# Minibinder substitutions against a Capsulimonas acetyltransferase

The target is an acetyltransferase from Capsulimonas, or possibly one domain of it.

Target sequence: MTDLFIALAETEEDRVACFAIRREVFVVEQNVPAELEWDEHDAEALHILARDAHSHAPLGTARLVHYKPGIVKIGRVCVLAAARGRGVGASIMEFAWGESLRRGYTEAQLSAQVAVLDFYERLGYESFGEEFMDAGILHRMMRKSPIPPPR

Starting binder sequence: QKRSSSSSSKLREEIRIAIDILEDLVAEKRKSPPIEFFRDRLKKLLEKYKEEGDYDEELVKRAEKVLKEADEILQ

Backbone model:
Amino acid sequence: MTDLFIALAETEEDRVACFAIRREVFVVEQNVPAELEWDEHDAEALHILARDAHSHAPLGTARLVHYKPGIVKIGRVCVLAAARGRGVGASIMEFAWGESLRRGYTEAQLSAQVAVLDFYERLGYESFGEEFMDAGILHRMMRKSPIPPPR
Amino acid sequence: QKRSSSSSSKLREEIRIAIDILEDLVAEKRKSPPIEFFRDRLKKLLEKYKEEGDYDEELVKRAEKVLKEADEILQ
Repeated sequence: MTDLFIALAETEEDRVACFAIRREVFVVEQNVPAELEWDEHDAEALHILARDAHSHAPLGTARLVHYKPGIVKIGRVCVLAAARGRGVGASIMEFAWGESLRRGYTEAQLSAQVAVLDFYERLGYESFGEEFMDAGILHRMMRKSPIPPPR
Repeated sequence: QKRSSSSSSKLREEIRIAIDILEDLVAEKRKSPPIEFFRDRLKKLLEKYKEEGDYDEELVKRAEKVLKEADEILQ
């Protein structure tokens, strides 16, 4: 496992790093139109940044967006190409889950590309609903529920 | 005064990224919720960058141009 430092992006420098990673992965690499990548939730979201613990290089990001009482959406999960295959994505998702619990959420939802459902399943997410297309790629909604069951 | 290095390079890169994002957004020539957010962030970064005294003037011109375009859309 790569030595990582993962935290909420609370400084301007860290927020810029989050947005830079998203631009590189989604806009440049995946050709997502900018008006679909950036949205009104970015101002209110909690942004997560993973850095290499030794070099401090930004490696990956995700965001947490309040959805409904008790439910958070995890989105914009991405890792720079040079940092893939090192467990960065899983570590970001585990941080996101822990942060969601600390903030009182009992369920997390996300939209996953069908090709990588197994990744999220190993982290405790289960798919629900039908497959759908998003930006030309087949997806399913996933959720981690129940989050420590109240019963 | 000349400085070369780490903080100036980071801030220059941060401004370039912020410019790129805002330019992509204003290219639609219509108001959208993220424009105000990214406009405000670029303003803060640019203010900080200009305080350094040895900044990339072409980058500053790009920033000022896209800020003007964003302000016009937001009116």

All structures and binding outcomes here are computed predictions, and none of these binders has been made or assayed.

## 1. P34H

P34H makes the binder less likely to bind, by the model, than the starting design, which serves as the reference. In the binder's second helix, Pro34 rests against target Trp38 and Asp39, while the histidine variant cannot be placed reliably. The compact proline ring may fit where a larger, polar ring does not, so Pro34 stays.

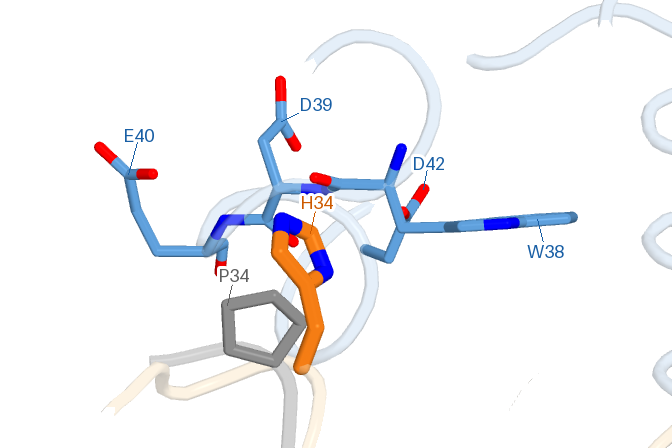
P34H overlaid on the reference pose, with the old side chain in gray, the new one in orange, and target Trp38, Asp39, Glu40 and Asp42 in blue. Only one of the repeated predictions is pictured each time, with dashes for its possible hydrogen bonds; only those that persist from model to model count as bonds in the text.

## 2. L25M

With L25M, the predicted likelihood of binding falls, and the reference is unchanged. Leu25, in the binder's first helix, touches target Trp38, and methionine leaves the binding arrangement uncertain. Both residues are hydrophobic, which suggests that leucine's branched shape matters too.

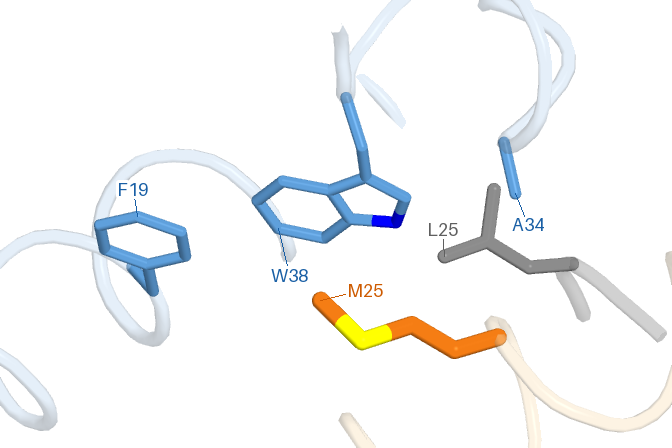
L25M beside target Phe19, Ala34 and Trp38.

## 3. F37V

The model rates F37V less likely to bind, so it is dropped. Binder Phe37 lies against target Phe19, Asp42 and Ala43, but no dependable complex emerges with valine. The short side chain probably cannot span the surface that the aromatic ring covers.

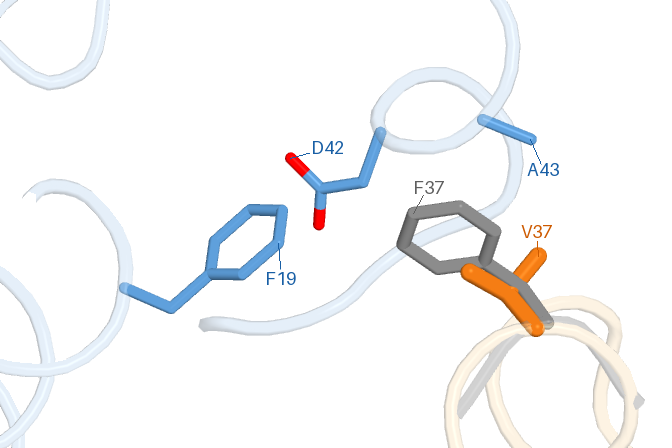
F37V overlaid on the reference pose, with target Phe19, Asp42 and Ala43.

## 4. F38Y

F38Y lowers the modelled chance of binding and is set aside. Binder Phe38 meets the target's aromatic residues Phe19 and Trp38, whereas the tyrosine variant has no settled position. The added hydroxyl may crowd this patch or be buried without a partner.

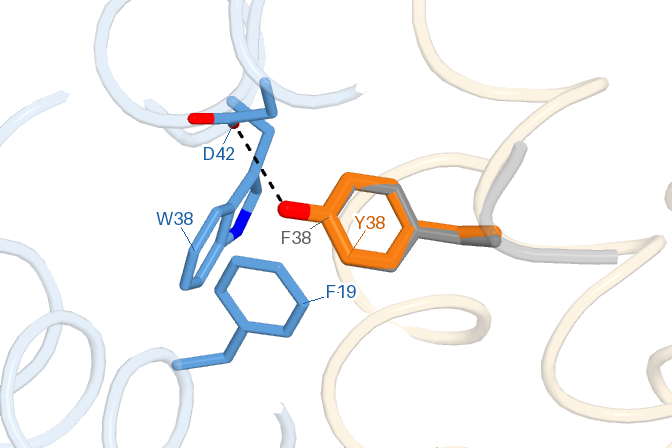
F38Y near target Phe19, Trp38 and Asp42.

## 5. L25Q

By the model, L25Q is less likely to bind, and leucine stays. The contact between binder Leu25 and target Trp38 gives way to an uncertain placement. Taken with methionine in step 2, polar glutamine suggests that this site prefers a branched hydrocarbon to a longer, more flexible chain.

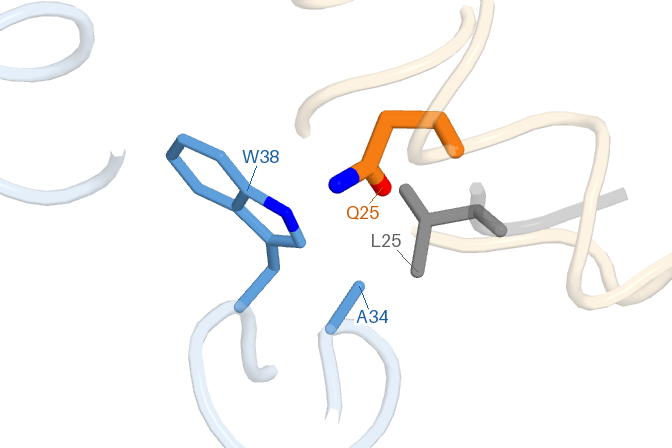
L25Q with target Ala34 and Trp38.

## 6. K10H

K10H leaves the binder about as likely to bind in the prediction, so the reference keeps lysine. Binder Lys10 forms a salt bridge with target Glu13. Histidine stays against that residue and makes a hydrogen bond instead, while binder Glu14 loses its own contact with it. One polar interaction appears to stand in for the other.

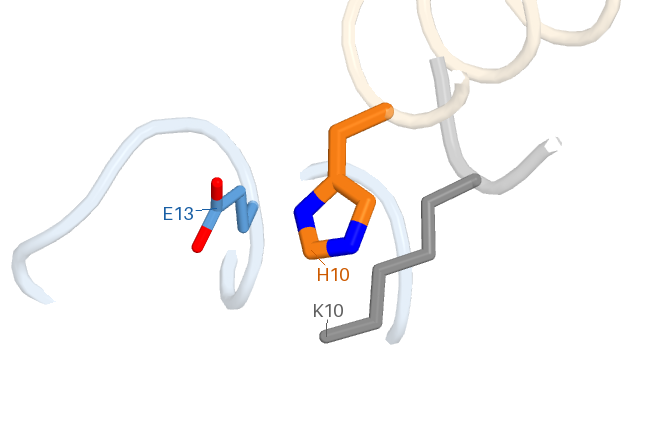
K10H next to target Glu13.

## 7. I21V

Binding becomes less likely with I21V, according to the model, and the substitution is discarded. Binder Ile21 sits against target Phe19 and Trp38. Valine is only one carbon smaller, yet the complex is no longer predicted with confidence, which suggests that this aromatic patch needs to be closely filled.

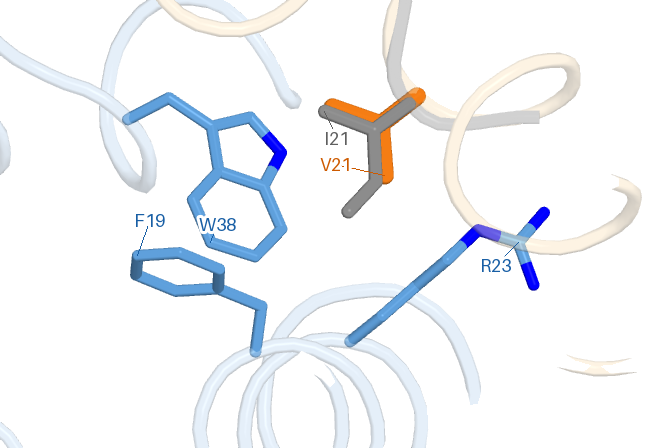
I21V overlaid on the reference pose, with target Phe19, Arg23 and Trp38.

## 8. D20P

D20P is more likely to bind, by the model, and becomes the reference. Binder position 20 touches target Arg23 both before and after, so the contacts do not explain the gain. Proline usually strains a helix, and an acid usually suits a nearby arginine, which makes this result hard to generalize.

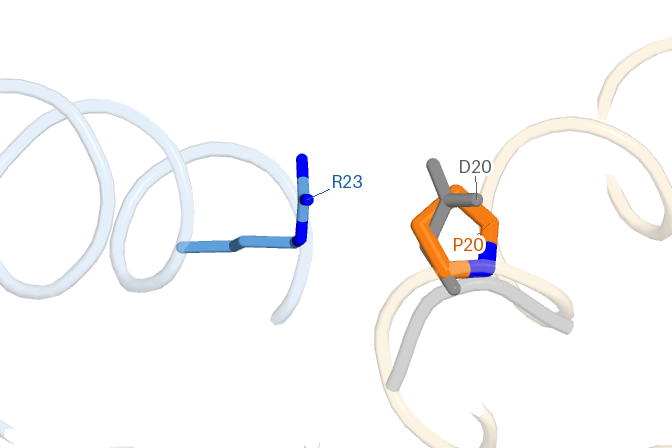
D20P beside target Arg23.

## 9. D24E

Added to the D20P reference, D24E is far less likely to bind in the model and is not adopted at this step. Binder Asp24 forms a salt bridge with target Arg23, while the glutamate variant cannot be positioned with any certainty. The charge is unchanged and the chain is one methylene longer, but there are no reliable new contacts to explain the drop.

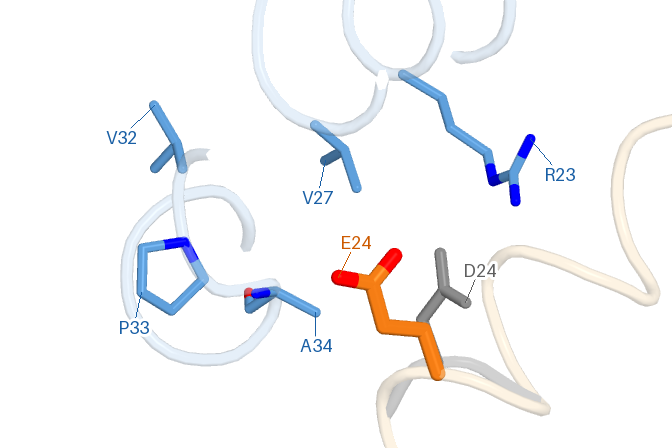
D24E overlaid on the reference pose, with target Arg23, Val27, Val32, Pro33 and Ala34.

## 10. P33K

P33K raises the predicted likelihood of binding and joins D20P in the reference. Like the proline it replaces, binder Lys33 lies against target Glu40. No salt bridge appears, but a positive charge plausibly suits this acidic stretch of the target, which also includes Asp39 and Asp42.

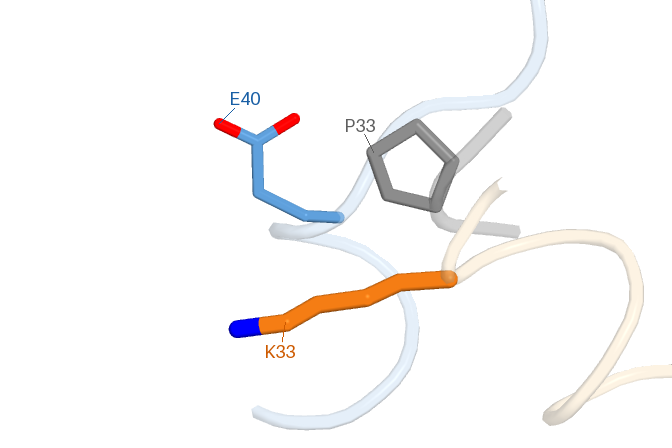
P33K next to target Glu40.

## 11. E14M

With E14M, the model finds the binder far more likely to bind, and the substitution is carried forward. Binder Glu14 touches target Glu13 and Val16, holding its negative charge close to that of Glu13. Methionine keeps those contacts and also reaches target Glu12, although binder Arg41 loses contact with target Phe19. Relief of charge repulsion and a better nonpolar fit probably both contribute.

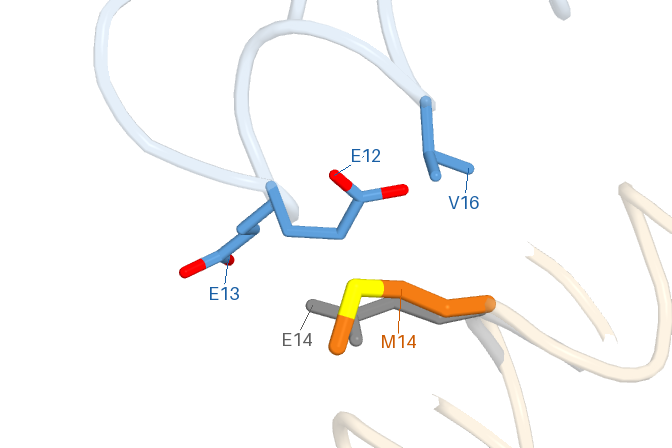
E14M among target Glu12, Glu13 and Val16.

## 12. E28W

The modelled chance of binding is essentially unchanged by E28W, and the reference stands. Binder Glu28 lies against the similarly charged target Glu35, and tryptophan keeps the contact without the charge. Removing an acid from beside another acid is evidently not always enough, perhaps because water screens this pair.

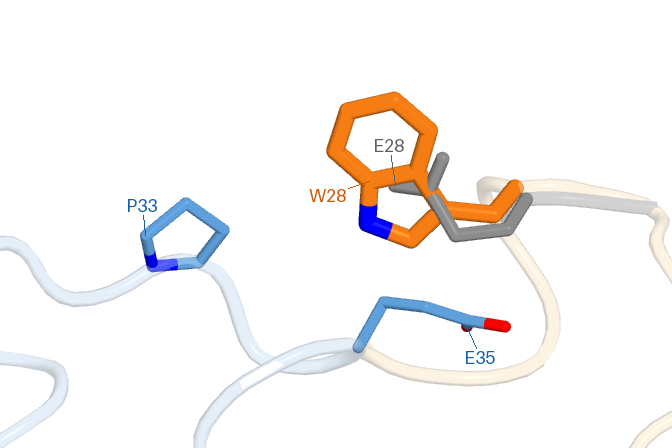
E28W near target Pro33 and Glu35.

## 13. L45H

L45H is about as likely to bind as the reference, by the model, and is not kept. Binder Leu45 only grazes target Glu12. Histidine makes fuller contact there, while binder Phe37 loses touch with target Asp42. These changes may cancel, or both may matter little.

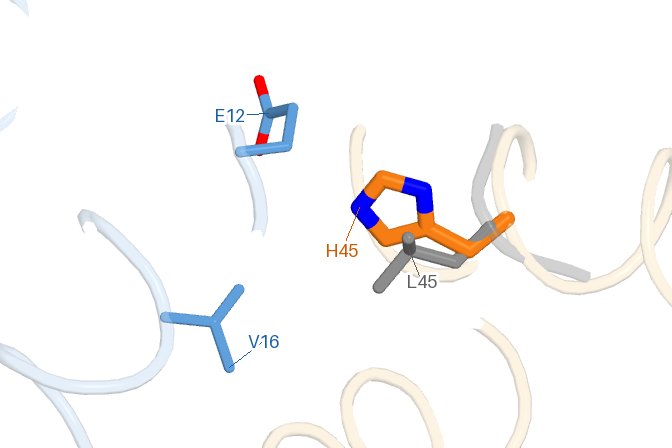
L45H with target Glu12 and Val16.

## 14. R41Y

R41Y comes out less likely to bind in the prediction, so arginine stays. Binder Arg41 forms a salt bridge with target Glu12, despite lying near the positive target Arg15. Tyrosine instead hydrogen-bonds to the backbone of target Glu12 and touches both that residue and Val16. Binder Phe37 again loses target Asp42, but that brings no net cost in step 13, so the missing salt bridge is the likelier cause.

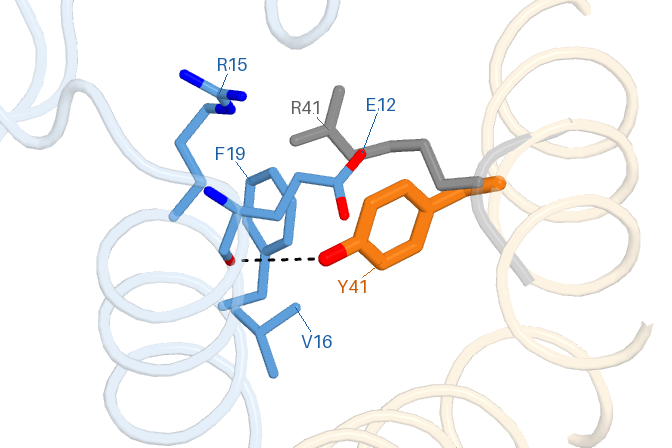
R41Y among target Glu12, Arg15, Val16 and Phe19.

## 15. D24E

On the present reference, D24E makes binding more likely, by the model, and it is adopted. Binder Glu24 keeps the salt bridge that aspartate makes with target Arg23 and also nestles against that residue, which may account for the gain. The same substitution fares far worse in step 9, where the binder lacks P33K/E14M. Its effect thus appears to depend on the rest of the sequence, though no variant shows which of those two substitutions makes the difference.

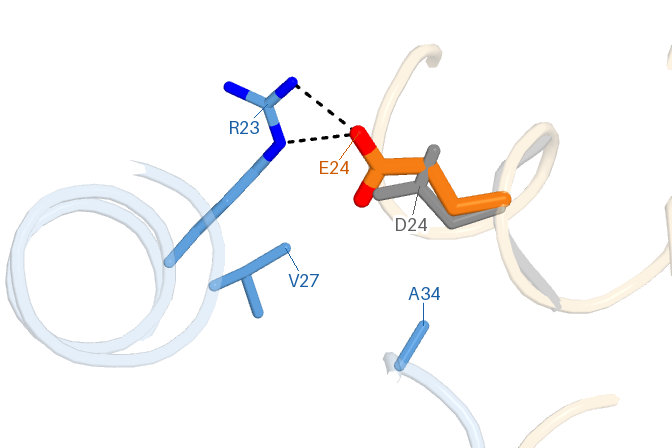
D24E beside target Arg23, Val27 and Ala34.

## 16. K33E

K33E leaves the binder far less likely to bind, according to the model, and is rejected. Binder Lys33 touches target Glu40, whereas glutamate yields no trustworthy arrangement. Repulsion from this acidic stretch would fit the whole series, in which lysine improves on neutral proline and glutamate falls well below lysine.

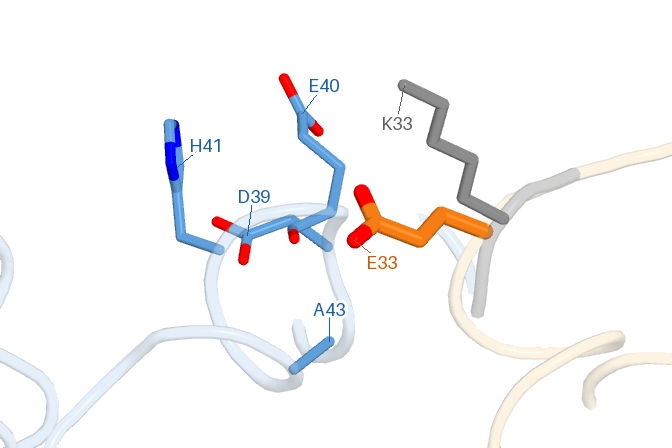
K33E overlaid on the reference pose, with target Asp39, Glu40, His41 and Ala43.

## Final design and what the predictions favor

The best design is the reference from step 15, carrying E14M/D20P/D24E/P33K. By the model, it is far more likely to bind than the starting design, and its interface is predicted with confidence.

Final binder sequence: QKRSSSSSSKLREMIRIAIPILEELVAEKRKSKPIEFFRDRLKKLLEKYKEEGDYDEELVKRAEKVLKEADEILQ

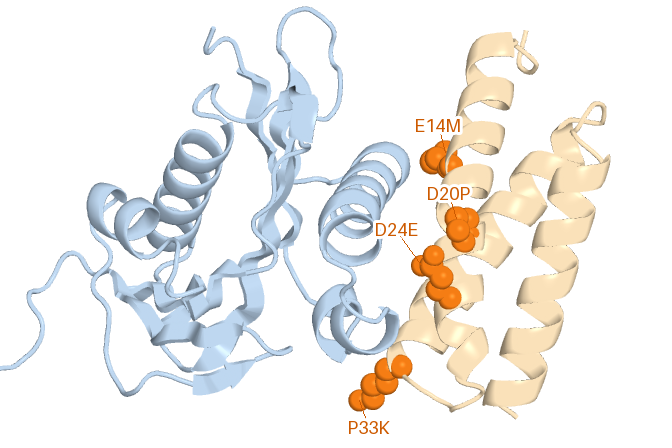
The whole final complex, with the target in pale blue, the binder in pale orange, and the side chains that differ from the start as orange spheres.

The predictions favor a closely fitted hydrophobic core over target Phe19 and Trp38, supplied by binder Ile21 and Leu25 on the first helix and Pro34, Phe37 and Phe38 on the second. That means branched aliphatic chains at 21 and 25, a compact ring at 34, and plain aromatic rings at 37 and 38. Every substitution tried in this core lowers the predicted chance of binding, even conservative ones.

Around the core, the predictions favor side chains that respect the target's charges. The largest gain comes from uncharged methionine at binder position 14, against target Glu12, Glu13 and Val16. Positive binder residues suit the acidic sites, with Arg41 at target Glu12 and Lys33 at target Glu40, while lysine or histidine at position 10 serves target Glu13. Target Arg23 pairs with an acid at binder position 24, whose preferred length depends on the surrounding sequence, and touches binder Pro20, whose benefit is unexplained. Binder positions 28 and 45 tolerate the substitutions tried without gaining from them.

The predictions argue against shrinking or reshaping the core, placing acids at binder positions 14 or 33, and trading the Arg41 salt bridge for tyrosine's contacts.